Biochemist: The target is Irp2 from Enterobacterales, possibly a single domain of it: MISGAPSQDSLLPDNRHAADYQQLRERLIQELNLTPQQLHEESNLIQAGLDSIRLMRWLHWFRKNGYRLTLRELYAAPTLAAWNQLMLSRSPENAEKKRRPTNHPGRT

The starting nanobody, numbered sequentially along its chain, is: DVQLQASGGGSVQAGGSLRLSCVASQNISGGAIVGWYRQVPGSQRERVALIILGRTKYAGSVEGRFTISRDNAKNSIYLQMNNLKPEDSAVYYCRALYFRDYWGQGTQVTVSS

In silico complex, binder last:
Amino acid sequence: MISGAPSQDSLLPDNRHAADYQQLRERLIQELNLTPQQLHEESNLIQAGLDSIRLMRWLHWFRKNGYRLTLRELYAAPTLAAWNQLMLSRSPENAEKKRRPTNHPGRT
Amino acid sequence: DVQLQASGGGSVQAGGSLRLSCVASQNISGGAIVGWYRQVPGSQRERVALIILGRTKYAGSVEGRFTISRDNAKNSIYLQMNNLKPEDSAVYYCRALYFRDYWGQGTQVTVSS
């Protein structure tokens, strides 16, 4: 059991965030040739071996899944903890919630 | 490069308070992760309190007792520790991750019962 198991709330939600985070974590463990116990959520992914090519592919992956992140944001704090927090703030569910309760139509 | 200087540790009786300070040699106002970790000899370094992209996160054992803050004008990160317990005894390390990962040298906190 790794800390990457989502909370029980994450296992039940309508959105894709929990599934996407789990995929991110699993693939990073494989890409960096780590065990689950070696990748803590505050671990510096660049120091763990994440290179610029992989970082660009992750940026594309995030955008393909609807997370509006920038390369600078990923690179400034390259950790699962920071990336997860960016995913929550930029998730398709968060965009949907803002659309429902406000008159701020989709962001340009 | 950024260098972090930790201070404010010391000895205190249980129930007491300490305030740790961490001063950066350069501007860290854009830092994405700043915070405090602690380590007891023979154990892994553990998270105590972090500011991650402007949001705070605390270890459960310290929530409600410890408060992390930052002063960007002074390039400083603080940890206010109230109602200290013997199990809080450790070397406390500050961290700043802003493109590169920076760690302070540590400051010892000792809480006697």

Structural biologist: All the structures and binding effects here are predicted by computation, not measured.

Biochemist: The first mutant is R55Y+L97D. In the nanobody, R55 of CDR2 rests on target Q85, and L97 of CDR3 on target A77 and P78. Is it predicted to bind less or more avidly?

Structural biologist: Far less avidly, with no reliable binding pose. A charge against nonpolar alanine and proline is probably costly, though the tyrosine could share the blame.

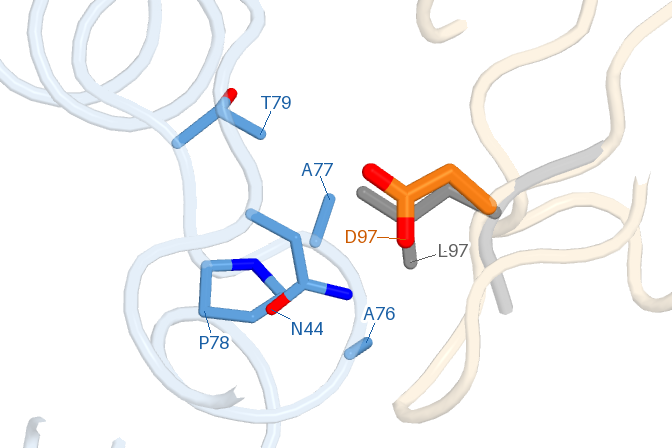
L97D overlaid on the earlier pose, with the old side chain gray, the new one orange, and target residues, including A77 and P78, blue. Here and below, any dashes link polar atoms that lie close in one sampled model; the text goes by what most predictions agree on, which may be fewer bonds.

Biochemist: R95K+Y98M changes two CDR3 residues: R95 hydrogen-bonds to the backbone of target E42, and Y98 to target R72. Would you keep it or drop it?

Structural biologist: Drop it; predicted binding suffers badly, and no convincing complex forms. Lysine is shorter than arginine and methionine lacks tyrosine's hydroxyl, so either hydrogen bond may be lost.

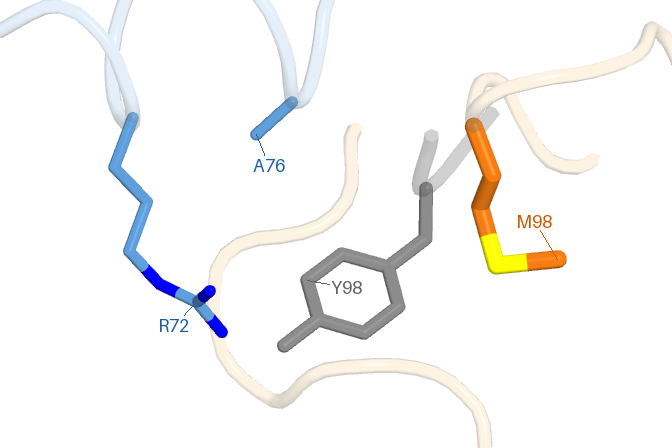
Y98M overlaid on the earlier pose, beside target R72 and A76.

Biochemist: F99 in CDR3 lies against target R72, Y75 and A76, with a backbone-to-backbone hydrogen bond to A76. Which way does F99S shift predicted affinity?

Structural biologist: Sharply downward, leaving the pose uncertain. Serine retains the backbone groups, so the likely loss is the ring's broad contact with that target helix.

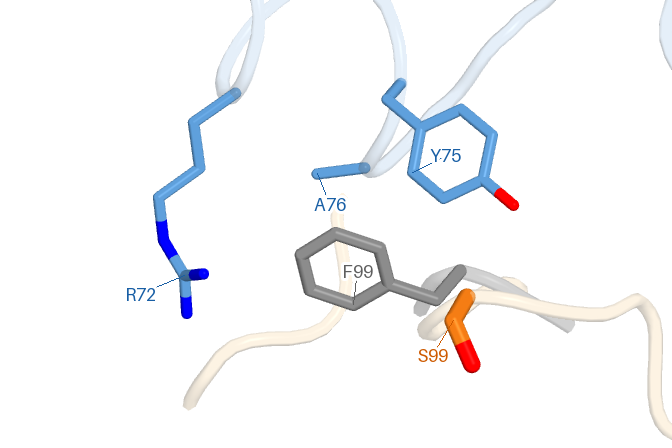
F99S overlaid on the earlier pose, beside target R72, Y75 and A76.

Biochemist: I52 in CDR2 sits on target A81. Might I52E be expected to bind more poorly?

Structural biologist: Yes, much poorer binding is expected, with no settled pose. An alanine methyl offers a carboxylate nothing to make up for the water it would shed.

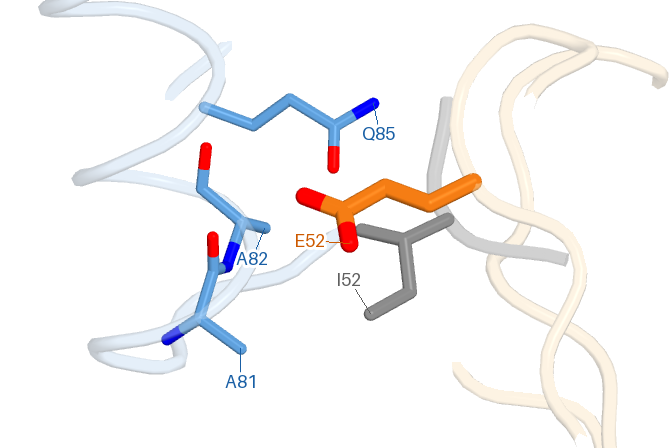
I52E overlaid on the earlier pose, beside target A81, A82 and Q85.

Biochemist: D101 in CDR3 only grazes target N44 and Q47. Is D101Q predicted to bind less or more avidly?

Structural biologist: Far less avidly, and its placement is unreliable. Such faint contacts don't explain that; perhaps aspartate helps shape the loop.

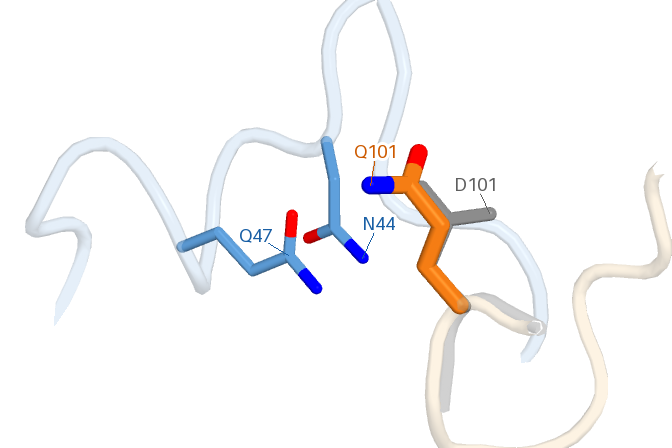
D101Q overlaid on the earlier pose, beside target N44 and Q47.

Biochemist: F99T replaces the ring lying on target R72, Y75 and A76 with threonine. Keep or drop?

Structural biologist: Drop it; modelled binding falls steeply, without a dependable pose. Like serine, threonine seems too small to cover that surface.

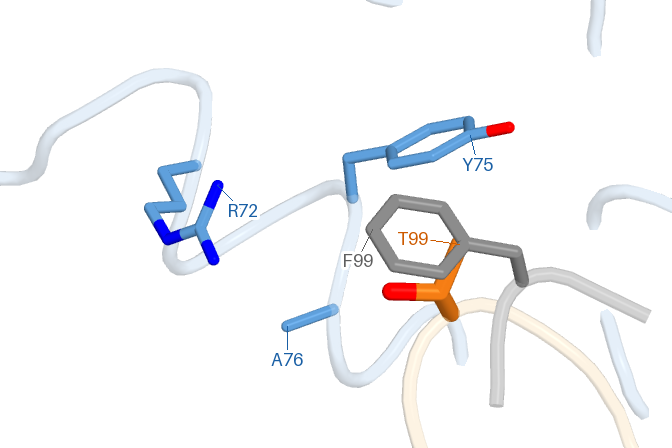
F99T beside target R72, Y75 and A76.

Biochemist: In CDR2, R55 touches target Q85 and K57 forms a salt bridge with target E41. Where does R55A+K57R send predicted affinity?

Structural biologist: Upward, so this becomes the running best. A55 hardly reaches Q85, R57 retains the salt bridge, and the nanobody's Y98 loses its hydrogen bond to target R72. Arginine may pair better with E41, or a smaller residue 55 may fit more easily; I can't separate the two.

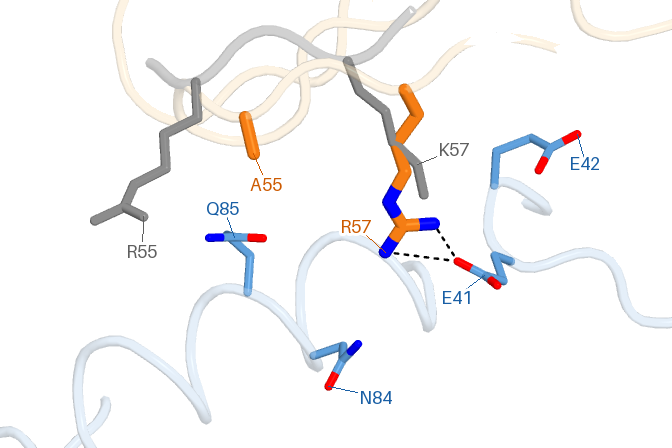
R55A+K57R beside target E41, E42, N84 and Q85.

Biochemist: In that design, I33 of CDR1 contacts target T79 and A82. Should we expect I33A to bind more poorly?

Structural biologist: Yes, far more poorly; the model finds no trustworthy pose. Trimming to a methyl probably leaves a gap over those residues.

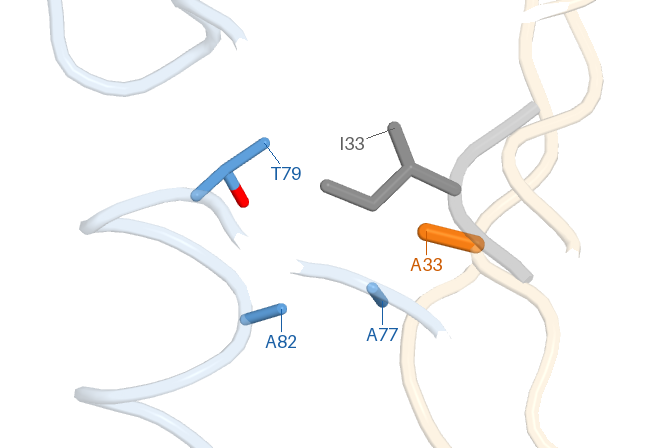
I33A beside target A77, T79 and A82.

Biochemist: Next is I52L+F99T. I52 now covers target A81 and A82, and F99 still lies on target R72, Y75 and A76. Less or more avid than the running best?

Structural biologist: Less avid by prediction, though a pose survives. L52 keeps both alanines and adds Q85, including a hydrogen bond from its backbone. T99 touches Y75 and hydrogen-bonds with N44, Y75 and A76, while framework Y37 gains a hydrogen bond to target E42. These gains may not repay the lost ring packing, but neither mutation is tested alone in this background.

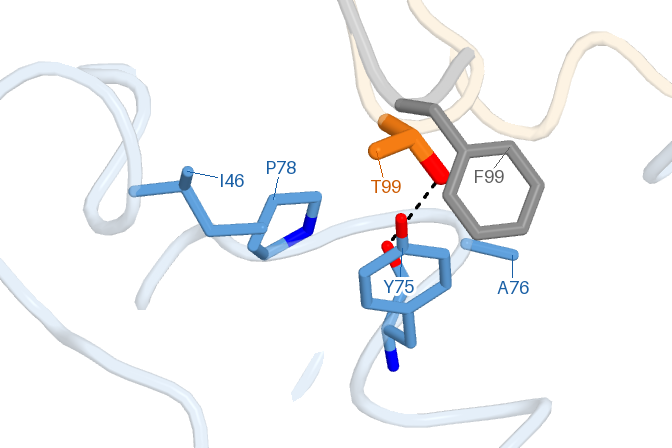
F99T beside target I46, Y75, A76 and P78, with the earlier binder overlaid on the new pose.

Biochemist: Y98 in CDR3 now leans on target A76. Would you keep Y98N?

Structural biologist: Drop it; computed binding suffers greatly and the pose becomes doubtful. With the R72 hydrogen bond already gone, this suggests that the ring itself matters.

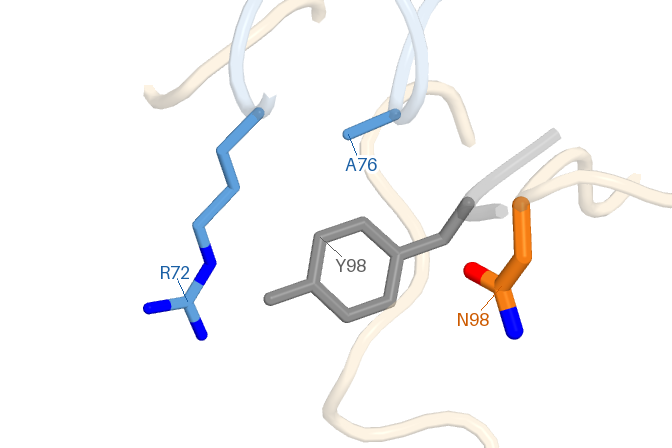
Y98N beside target R72 and A76.

Biochemist: L97 rests on target A77 and P78. Predict the direction in which L97M shifts affinity.

Structural biologist: Downward; affinity likely drops. M97 touches N44, A77 and T79 but lets go of P78. Branched leucine may fit this loop more snugly than flexible methionine.

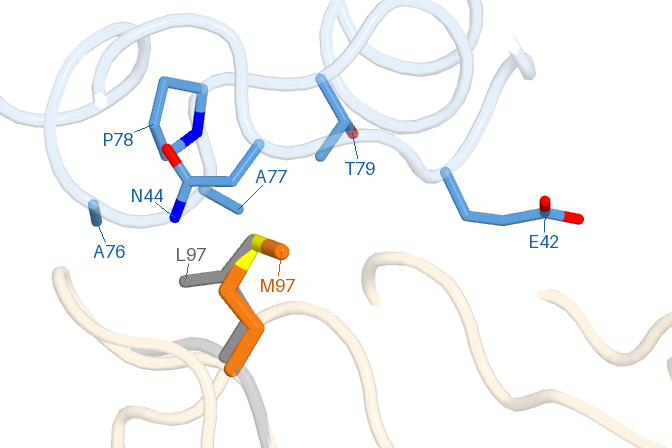
L97M beside target N44, A77, P78 and T79.

Biochemist: R57 makes the salt bridge with target E41. Might R57I be expected to bind more poorly?

Structural biologist: Yes, much more poorly, with no credible pose. Isoleucine cannot pair with glutamate as lysine and arginine do, so positive charge seems important here.

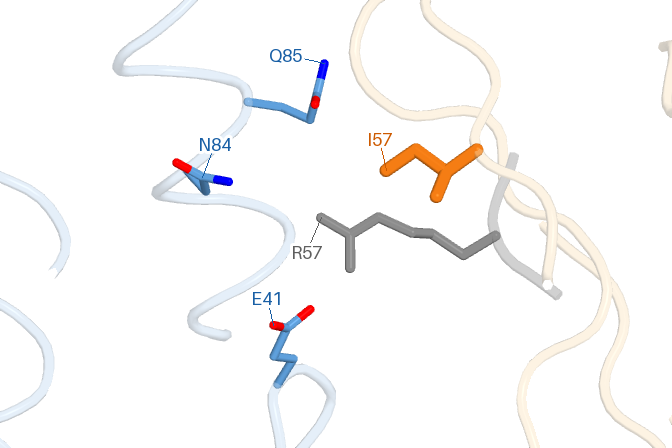
R57I beside target E41, N84 and Q85.

Biochemist: R95 hydrogen-bonds to the backbone of target E42. Is R95G predicted to bind less or more avidly?

Structural biologist: Far less avidly, and the complex is poorly defined. Glycine has no side chain to donate that bond, and may also loosen the base of CDR3.

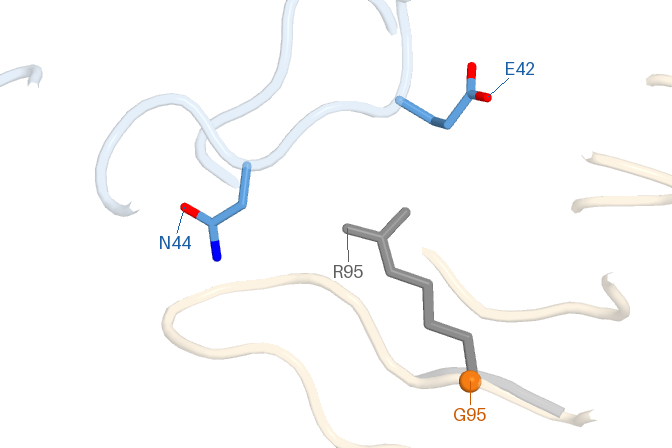
R95G overlaid on the earlier pose, beside target E42 and N44.

Biochemist: Consider I52F+D101H. I52 sits on target A81 and A82, and D101 now hydrogen-bonds to target N44. Keep or drop?

Structural biologist: Drop it; predicted binding is much weaker, with no clear pose. Phenylalanine could crowd the helix, histidine could disrupt the N44 bond, or both.

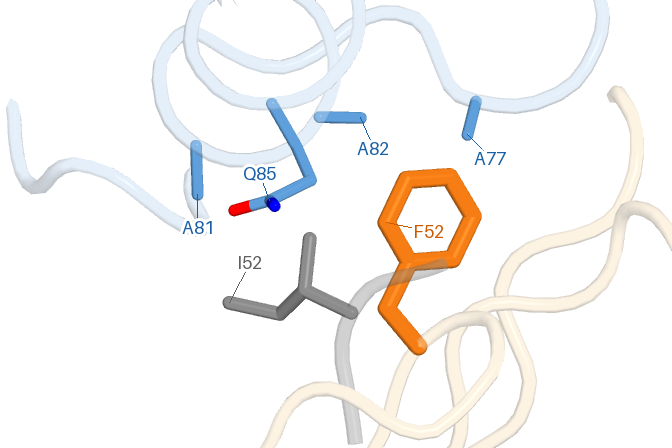
I52F overlaid on the earlier pose, beside target A77, A81, A82 and Q85.

Biochemist: Back to I33, against target T79 and A82. Which way does I33L move affinity?

Structural biologist: Upward in the prediction, giving a new running best. L33 keeps T79 and trades A82 for E42, while the nanobody's R57 now also packs against target E41. Leucine preserves the bulk that alanine lacks, and its different branching apparently fits better.

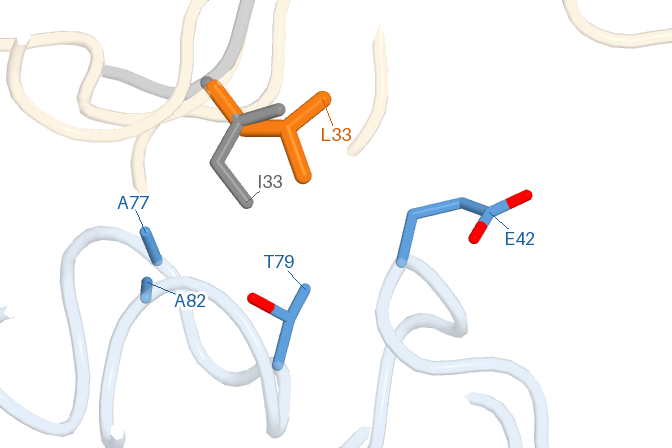
I33L beside target E42, A77, T79 and A82.

Biochemist: G30 in CDR1 has no consistent contact with the target. Might G30P be expected to bind more poorly?

Structural biologist: No, it should bind better, and it is carried forward. P30 makes no lasting contact either, but A55 settles on target Q85 and L97 reaches target N44, while L53 leaves target A82. Proline may help indirectly by stiffening CDR1.

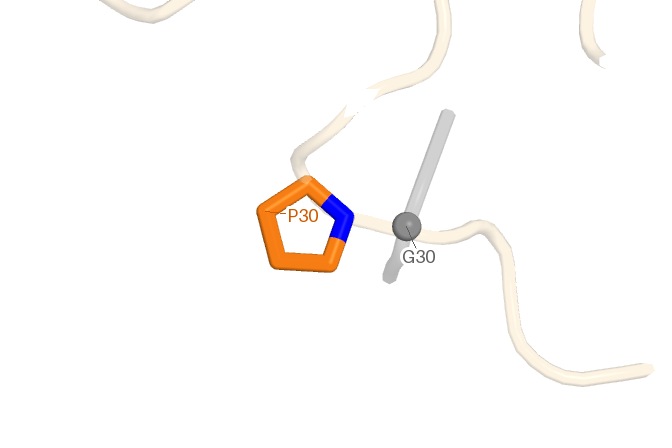
G30P with the earlier binder overlaid on the new pose, and no target residue near enough to draw.

Biochemist: L50 in CDR2 presses on target E42. Is L50M predicted to bind less or more avidly?

Structural biologist: More avidly, so it becomes the running best. M50 touches both E41 and E42, probably because its longer chain can lie along the glutamates' nonpolar stems.

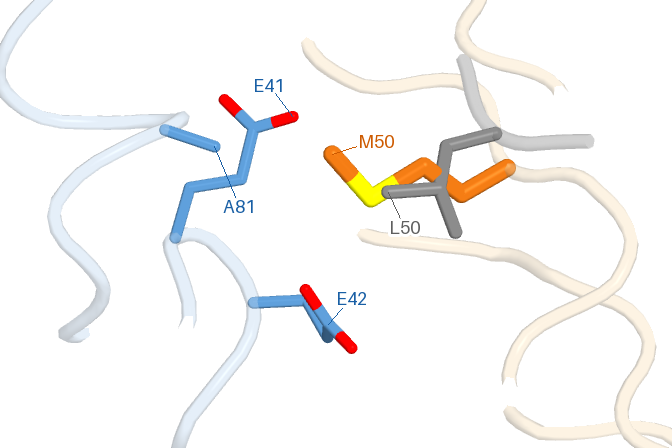
L50M beside target E41, E42 and A81.

Biochemist: R95 still bonds to the backbone of target E42. Would you keep R95N?

Structural biologist: Drop it; modelled binding suffers heavily, with no secure pose. Asparagine can donate hydrogen bonds but is probably too short. Together with the glycine and lysine mutants, this points to arginine's reach and guanidinium group, although lysine comes with a second mutation.

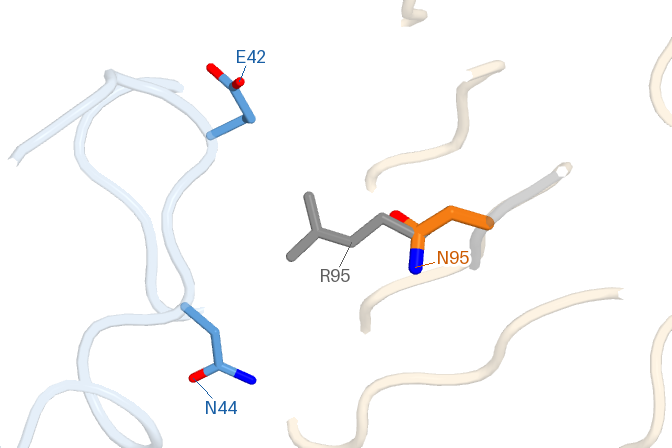
R95N overlaid on the earlier pose, beside target E42 and N44.

Biochemist: Which design is best overall?

Structural biologist: The one carrying G30P+I33L+L50M+R55A+K57R. It has a confidently modelled interface and is predicted to bind far better than the start: DVQLQASGGGSVQAGGSLRLSCVASQNISPGALVGWYRQVPGSQRERVAMIILGATRYAGSVEGRFTISRDNAKNSIYLQMNNLKPEDSAVYYCRALYFRDYWGQGTQVTVSS

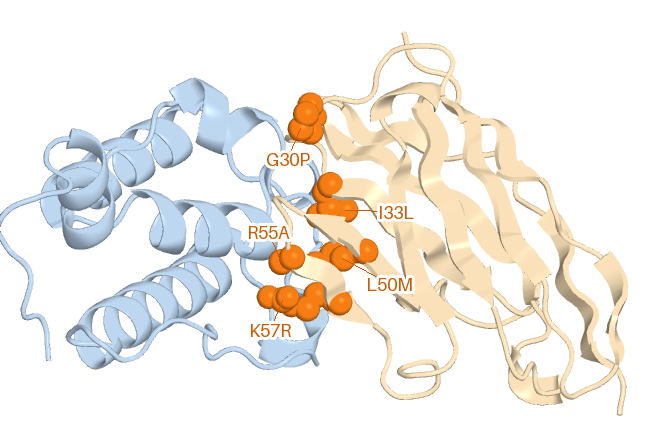
The final complex, with the target pale blue, the binder pale orange and side chains that differ from the start as orange spheres.

Biochemist: So what does this target want from a binder?

Structural biologist: The predictions favor positive charge around target E41 and E42, supplied by the nanobody's framework R47 and by R57, with R95 bonding to the E42 backbone. M50, L33 and Y37 pack against this acidic pair.

Across the target's stretch from R72 to L86, they favor well-fitted hydrophobic side chains: aromatic Y98 on A76, F99 on R72, Y75 and A76, L97 on A77 and P78, L33 on T79, and I52 on A81 and A82. L53 contacts target Q85 and L86, though it is never varied. Aspartate at 101 suits target N44, alanine suffices at 55 alongside R57, and proline at 30 seems to help from outside the interface.

They argue against shrinking nanobody residues 33, 98 or 99, replacing R95 or D101, removing the charge at 57, or placing an acid at 52 and probably 97.